Designing a minibinder against an RNA 2',3'-cyclic phosphodiesterase

An exposed leucine sits on a helix of the RNA 2',3'-cyclic phosphodiesterase from Ectothiorhodospiraceae, with mostly small side chains around it and a glutamate one turn away. A 68-residue minibinder lays its first and third helices across this patch. All the structures and binding changes described here are computed, and none is measured.

The target: MTQRMFFALWPDDALREAIQARVPDGHGGRRVARDNLHLTLAFIGAADTAYAECLSLAASTVTMEPFEFELTGLGCFRKPGVLWLGDVVPRDPLVRLAQDLNTALIPCGFKPEAREYRPHVTVARKLKAPVARAPIHPIRWSVDGFCLVVSQPGPDGVRYEVVQRYPV

The starting binder: MKRNREKQFRRAIRFARRYLSSRAARKYERELRRALREGVPSRKAFRRIAREVMRDLEKEKRRRRRRR

Predicted complex (target, then binder):
């Protein structure tokens, strides 16, 4: 049995409302469901039970101090055609958390991405045309933890379930 | 919160049984029993044990490579 997994910052209801309010109309894409909004720290993909258990334990070794950042802009990735909120300020605490987590996962066989980490919240997919990068009214996000999330198939698309919160 | 840490501690021991040596697993079981007699482990104590288990995993992986 395998499940698709990732580690993420999981927004509360107030944050979800603020994020949705910043998504422009007319992008031609499909909006991400309110309950699926998140900011990925580490993407795992398919994991069997052994791999998932290792990753969960490894993530519990990560320390962090609470921090804040703002989402200050929107843009798109042309491949795979997604609209995002991002342009994180300040970047360093969030990037450090993602780096520390990625490093902690390596003993389990996790291979960190070589590409630069670009923190963002995907808010729409399957865009019909590119969306120009633009500032948004900033959204403040207070962070004191992160989550391990599994994706499950559902009748209306993917559903996410938080299976562990960190720190423990 | 404290019951959640006990649950996670027991998960760490099951992981050790499955992927580490029997000697390592018995070491961590002994540590759990001691900790539970003294109360539910603190967050710091759990993190320390988790780090030790992860170090033992790396040692085990290196040992298996050398047997080739």
């Amino acid at each position: 049995m395998t499940q698709r997994m990732f580690f993420a910052l999981w927004p509360d209801d107030a944050l979800r409302e603020a994020i949705q309010a910043r998504v422009p109309d007319g992008h031609g894409g499909r909006r991400v469901a309110r309950d699926n909004l998140h900011l990925t720290l580490a993407f795992i993909g398919a994991a069997d039970t052994a791999y998932a258990e290792c990753l969960s334990l490894a993530a519990s070794t990560v320390t962090m101090e609470p921090f804040e950042f703002e989402l200050t802009g929107l843009g798109c990735f042309r491949k795979p055609g997604v609209l995002w909120l991002g342009d994180v300020v300040p970047r360093d605490p969030l990037v450090r958390l993602a780096q520390d987590l990625n490093t902690a996962l390596i003993p389990c066989g996790f291979k960190p991405e070589a590409r630069e980490y670009r923190p963002h919240v995907t808010v729409a997919r399957k865009l019909k045309a590119p969306v120009a990068r633009a500032p948004i009214h900033p959204i403040r996000w207070s962070v004191d933890g992160f989550c391990l999330v599994v994706s499950q198939p559902g009748p209306d698309g993917v559903r996410y379930e938080v299976v562990q919160r960190y720190p423990v | 919160m404290k019951r959640n840490r006990e649950k996670q501690f027991r998960r760490a021991i099951r992981f050790a049984r499955r992927y580490l040596s029997s000697r390592a697993a018995r070491k961590y079981e002994r540590e759990l029993r001691r900790a539970l007699r003294e109360g539910v482990p603190s967050r710091k104590a759990f993190r320390r044990i988790a780090r030790e288990v992860m170090r033992d995993l790396e040692k085990e992986k290196r040992r298996r490579r050398r047997r080739r």

That leucine is target Leu57, touched by binder Ala12, Phe15 and Met54. The glutamate is target Glu53, paired with binder Arg18. Each mutant is made from the running best and compared with it, and every replacement is in the binder.

The first mutant changes Phe15 to Trp, Arg47 to Tyr and Ala50 to Val. Phe15 covers target Glu53, Cys54 and Leu57, Arg47 lies against target Thr61 and Thr63, and Ala50 grazes target Leu57. Predicted affinity falls sharply. No reliable pose emerges, perhaps because the bulkier side chains crowd the interface.

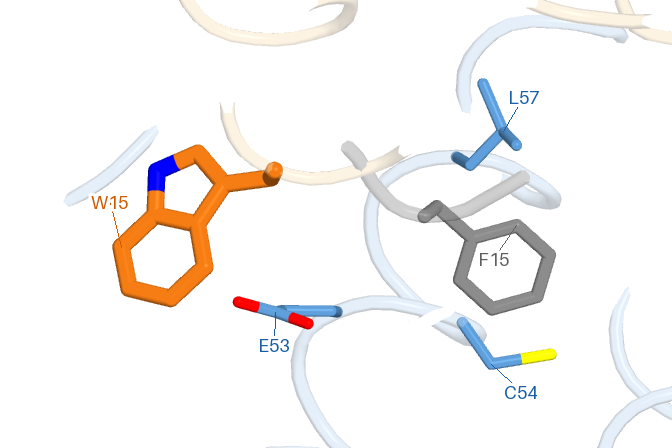
Phe15 to Trp on the earlier pose, with the old side chain gray, the new one orange and target Glu53, Cys54 and Leu57 blue. In every panel, a dashed line is a polar contact in that particular model; the description keeps to bonds found in a majority of the models.

Next come Arg18 to Leu, Arg47 to Asn, Leu57 to Val and Glu58 to Ile. The arginines meet the target's glutamate and threonines, while binder Glu58 and, faintly, binder Leu57 touch target Pro107. The set is expected to lower affinity greatly. The binder's position becomes uncertain, and losing the Arg18 salt bridge may contribute.

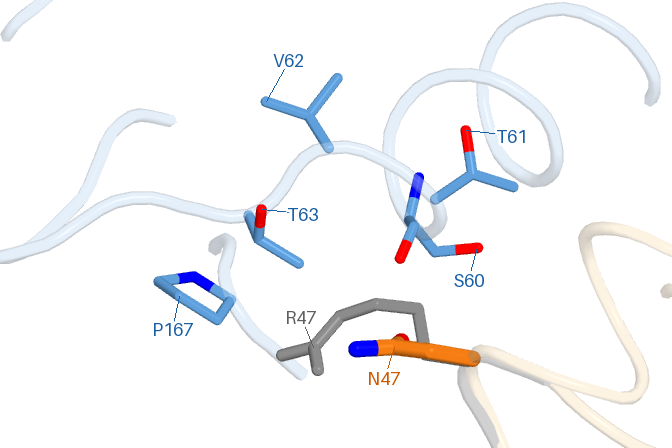
Arg47 to Asn beside target Thr61 and Thr63.

Arg51 to Gln, Leu57 to Lys and Glu58 to Tyr alter a hydrogen-bond donor to the backbone of target Thr61 and the same neighbors of target Pro107. Modelled binding is much reduced. There are no dependable contacts to read, though glutamine may be too short to reach that backbone.

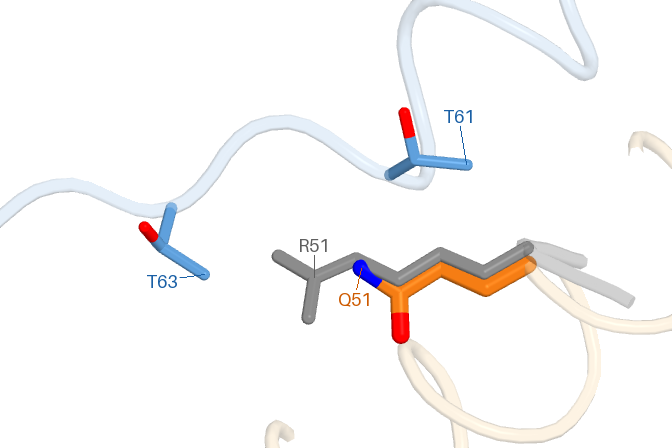
Arg51 to Gln near target Thr61 and Thr63.

Another mutant combines Arg18 to Tyr, Arg43 to Ile, Arg51 to Lys and Glu58 to Tyr. The newly tested Arg43 touches target Pro167 and hydrogen-bonds to the backbone of target Val168. The binder is predicted to be far less able to bind. It finds no convincing pose, plausibly because several polar anchors change at once.

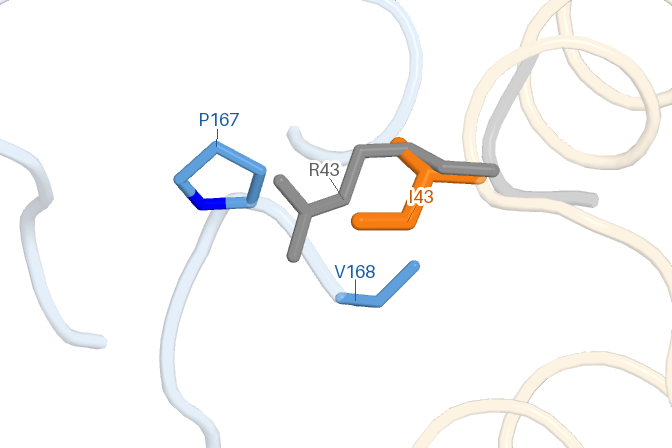
Arg43 to Ile beside target Pro167 and Val168.

Pro41 to Val changes a loop residue with no lasting target contact. Predicted affinity increases, and this becomes the running best. Valine also stays clear of the target, so contacts do not explain the gain. Removing proline's rigid ring might help the third helix settle.

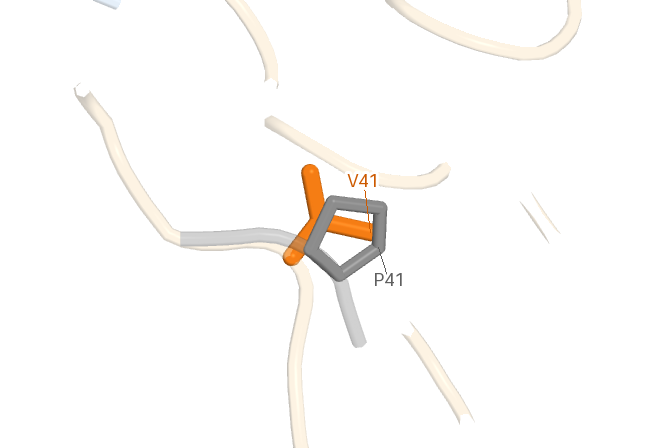
Pro41 to Val, with no target residue close enough to draw.

Arg5 to Thr, Glu52 to Lys and Met54 to Leu follow. Arg5 touches target Val168, Glu52 is off the interface, and Met54 spans target Cys54, Leu57, Ala58 and Pro107. The replacements are expected to raise affinity and are carried forward. Thr5 and Lys52 make no steady contact, while Leu54 centers on target Leu57 and Ala58, which may suit its compact shape. Binder Tyr19 gains a hydrogen bond to target Glu53, and binder Gln8 loses one to target Gln164, so the cause is hard to isolate.

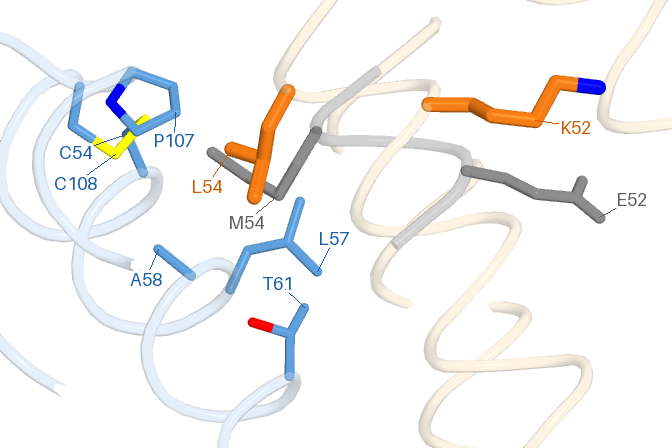
Met54 to Leu and Glu52 to Lys, with target Cys54, Leu57, Ala58 and Pro107.

Ala12 to Ser, Ala50 to Leu and Leu54 to Phe all change residues bordering target Leu57. Computed binding is greatly reduced, with no trustworthy pose. This snug, nonpolar spot may have little tolerance for added bulk or a hydroxyl.

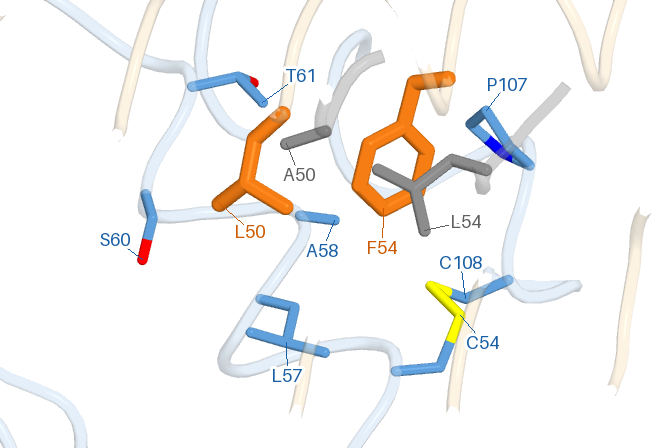
Leu54 to Phe and Ala50 to Leu around target Leu57, Ala58 and Thr61.

The next mutant carries Met1 to Ser, Gln8 to Met, Ala25 to Gly and Lys61 to Gln. Gln8 rests on target Val168, Lys61 hydrogen-bonds to the backbone of target Cys108, and the others lie off the interface. It is predicted to be better able to bind and becomes the running best. Gln61 only brushes target Pro107, while Met8 keeps the valine contact. A greasier partner for that valine is one possible explanation.

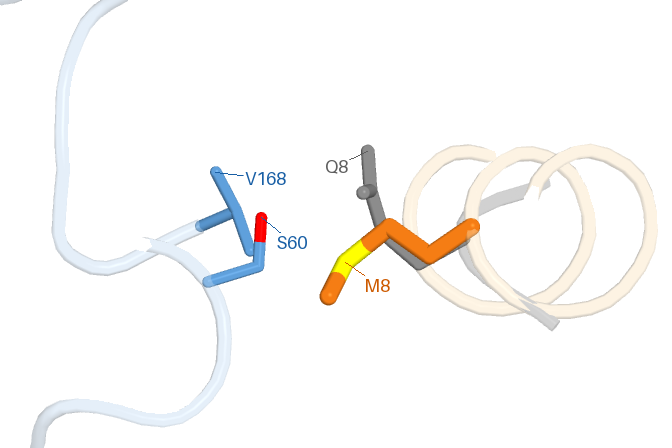
Gln8 to Met near target Ser60 and Val168.

Tyr19 to Phe comes with Arg43 to Tyr and Arg51 to Lys. Tyr19 touches target Ala50 and hydrogen-bonds to target Glu53, Arg43 now skims target Val168, and Arg51 holds target Thr61. Predicted affinity drops steeply. The pose is unresolved, but phenylalanine lacks the bonding hydroxyl and lysine may imitate arginine poorly.

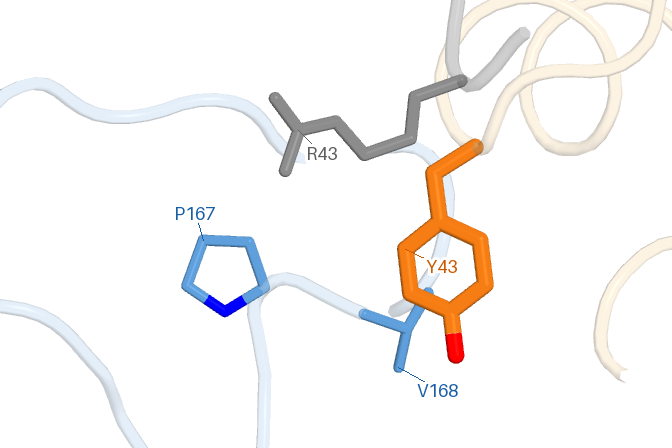
Arg43 to Tyr on the earlier pose, beside target Pro167 and Val168.

Met8 to Tyr, Arg18 to Tyr, Phe46 to Tyr and Arg47 to His span the site. Phe46 sits against target Leu57 and Ser60, and the others meet the target's valine, glutamate and threonines. These replacements are expected to lower affinity severely. No clear placement results, possibly because polar rings fit poorly or the salt bridge is gone.

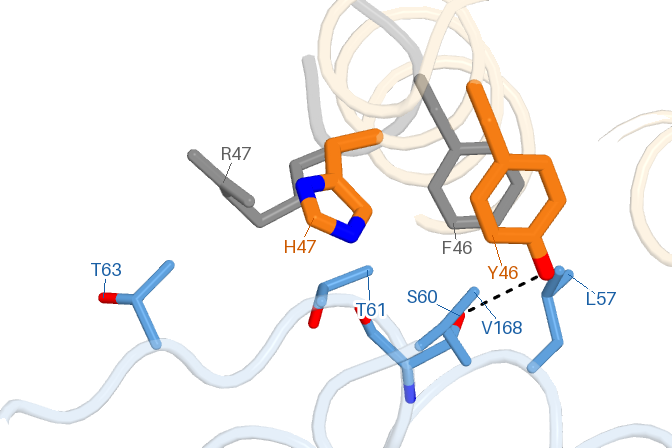
Arg47 to His and Phe46 to Tyr, with target Leu57, Ser60, Thr61 and Thr63.

Then come Arg18 to His, Ala50 to Gly, Glu58 to Gln and Gln61 to Arg, at positions facing target Glu53, Leu57 and Pro107. Modelled binding is far weaker, and the pose is uncertain. Mostly neutral histidine may pair poorly with glutamate, and glycine may loosen the helix.

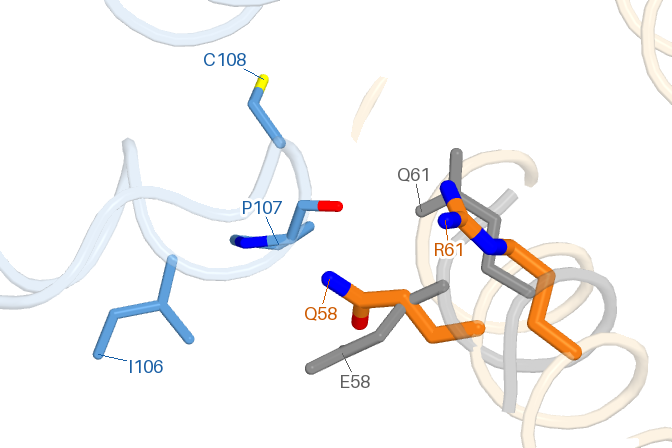
Glu58 to Gln and Gln61 to Arg on the earlier pose, near target Pro107 and Cys108.

Arg11 to Lys joins Arg18 to Tyr, Phe46 to Tyr and Ala50 to Phe. Arg11 hydrogen-bonds to target Gln164, Arg18 makes the salt bridge, and the other two flank target Leu57. The mutant is predicted to be much less able to bind. Tyr46 bonds to that leucine's backbone and Phe50 presses against the same residue, but binder Leu54 loses hold of it and Tyr18 leaves the glutamate. The new contacts seem to displace more useful ones.

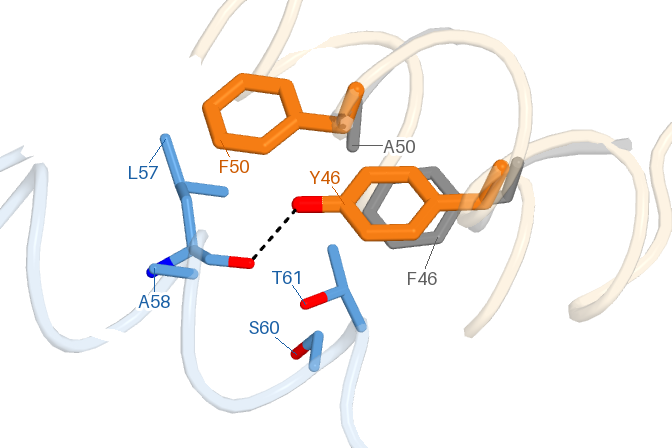
Phe46 to Tyr and Ala50 to Phe, with target Leu57, Ala58, Ser60 and Thr61.

Arg11 to Lys returns with Phe15 to Trp, Arg18 to Asp and Leu57 to Phe. The old residues reach target Gln164 and the stretch around target Glu53 and Cys54. Computed affinity decreases greatly. No pose is dependable, though aspartate would probably repel the glutamate and tryptophan may be too large.

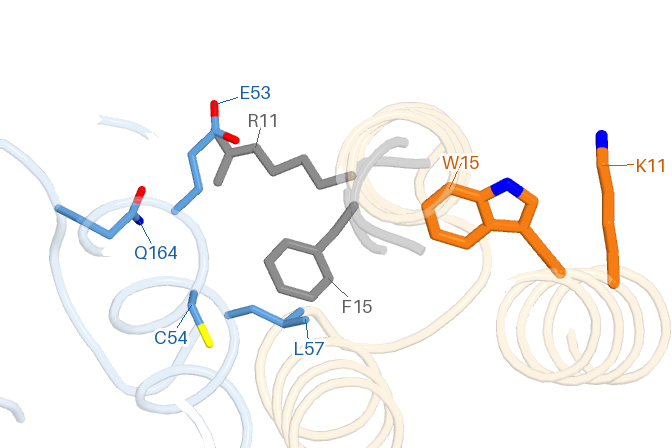
Phe15 to Trp and Arg11 to Lys on the earlier pose, with target Glu53, Cys54, Leu57 and Gln164.

Phe46 to Leu, on its own, replaces the ring lying against target Leu57 and Ser60. It is expected to lower affinity. Leu46 gives up those contacts and merely grazes target Val168, suggesting that this position needs the ring's reach as well as its nonpolar character.

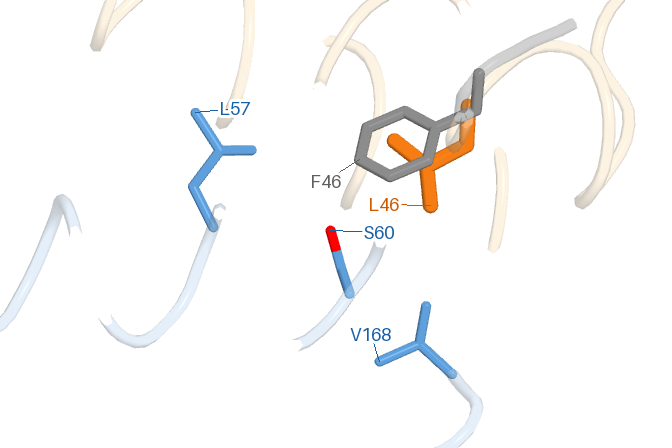
Phe46 to Leu among target Leu57, Ser60 and Val168.

Leu32 to Gly, Ile49 to Phe, Leu57 to Tyr and Glu58 to Ala come together. The first two lie off the interface, binder Leu57 skims target Cys54 and Pro107, and Glu58 rests on that proline. Predicted binding improves, giving a new running best. Tyr57 now lies against target Cys54, binder Ala58 keeps the proline contact, and binder Ala12 closes in on target Leu57. The tyrosine may fill a gap, though no mutant tests it alone.

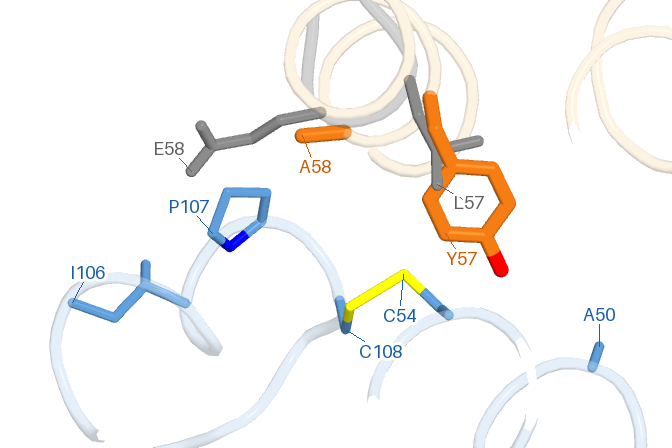
Leu57 to Tyr and Glu58 to Ala near target Cys54 and Pro107.

Phe15 to Leu, Phe46 to Val, Arg47 to Lys and Ala50 to Tyr rework the contacts with target Leu57 and the nearby threonines. The binder is expected to be far less able to bind. It has no well-defined pose, perhaps because a ring at binder position 50 cannot stand in for those removed.

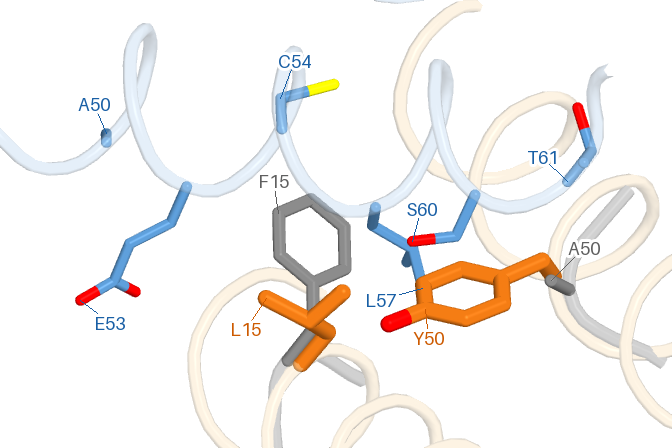
Phe15 to Leu and Ala50 to Tyr on the earlier pose, with target Glu53, Cys54, Leu57 and Thr61.

Asn4 to Ala, Arg11 to Lys, Arg18 to Lys and Tyr28 to Leu change two peripheral residues and the partners of target Gln164 and Glu53. Predicted affinity is roughly maintained, and the running best stays as it is. Lys11 bonds to target Ser56 instead, and Lys18 preserves the salt bridge, suggesting that positive charge is what counts there.

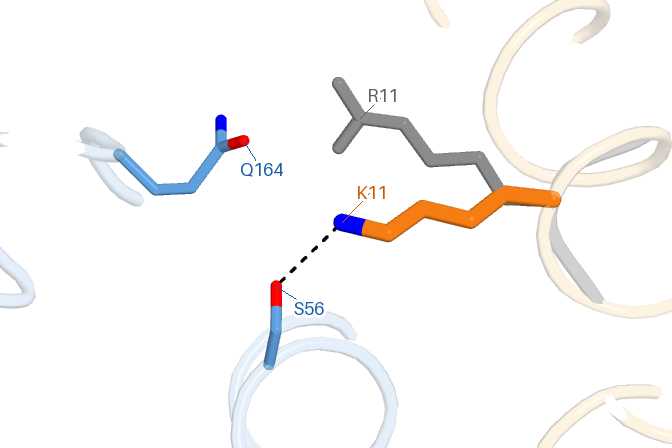
Arg11 to Lys with target Ser56 and Gln164.

Ala12 to Val, Phe15 to Thr, Phe46 to Thr and Ala50 to Phe all replace residues touching target Leu57. They are expected to lower affinity sharply. The binder adopts a different pose, with Phe50 on target Cys54 and Leu57 while Val12 and Thr46 lose contact. Reshuffling large and small side chains probably spoils the original fit.

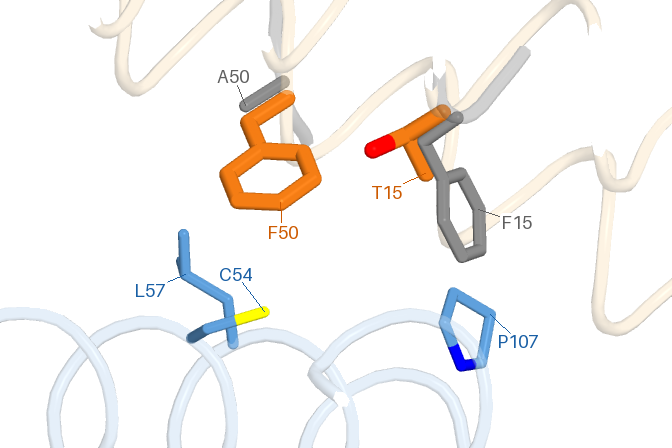
Phe15 to Thr and Ala50 to Phe, with the old binder overlaid on the new pose near target Cys54, Leu57 and Pro107.

Phe15 to Asn alone replaces the ring covering target Glu53, Cys54 and Leu57. Modelled binding is greatly reduced. The pose changes, and Asn15 hydrogen-bonds to the backbone of target Pro107. The ring therefore appears to help fix where the whole binder sits.

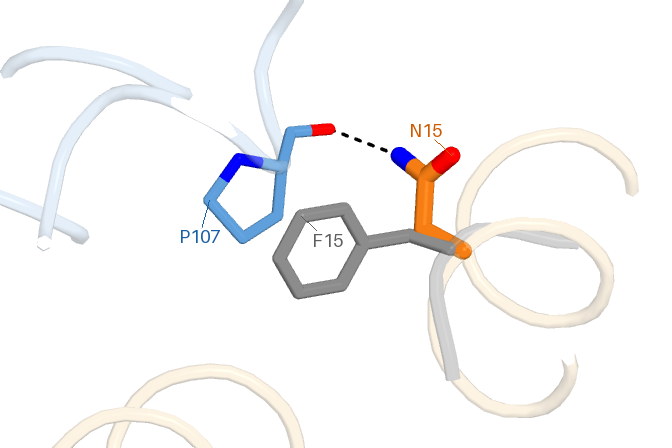
Phe15 to Asn, with the old binder overlaid on the new pose beside target Pro107.

The overall best combines Pro41 to Val with the sets that introduce binder Leu54, Met8 and Tyr57. It is predicted to bind far better than the start, through a confidently modelled interface.

Its sequence: SKRNTEKMFRRAIRFARRYLSSRAGRKYEREGRRALREGVVSRKAFRRFARKVLRDYAKEQRRRRRRR

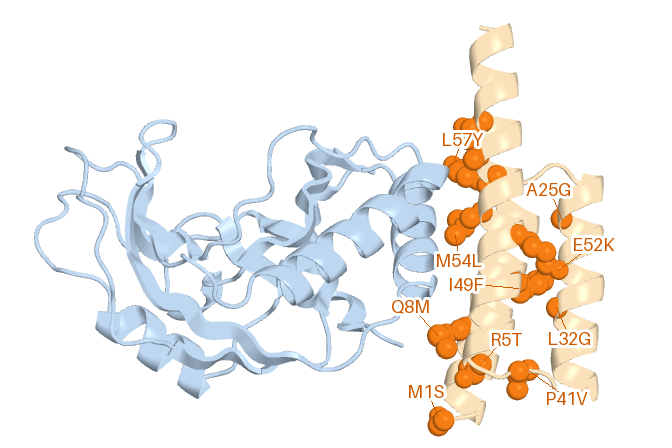
The final complex, with the target pale blue, the binder pale orange and side chains that differ from the start as orange spheres.

The predictions favor a close nonpolar fit around target Leu57, built from binder Phe15, Phe46 and Leu54 with small Ala12 and Ala50 between them. The phenylalanines have the firmest support, since replacing either alone lowers predicted affinity. At the edges, the favored design places Met8 on target Val168, Tyr57 on target Cys54 and binder Ala58 on target Pro107.

For polar contacts, the predictions favor arginine or lysine at binder position 18, with Tyr19 beside it, facing target Glu53. They also favor keeping binder Arg43, Arg47 and Arg51 along target Val168, Thr63 and Thr61, although that evidence comes from combined replacements. With the same caveat, they argue against enlarging binder Ala50, removing the positive charge at binder position 18, or trading the core phenylalanines for larger or more polar rings.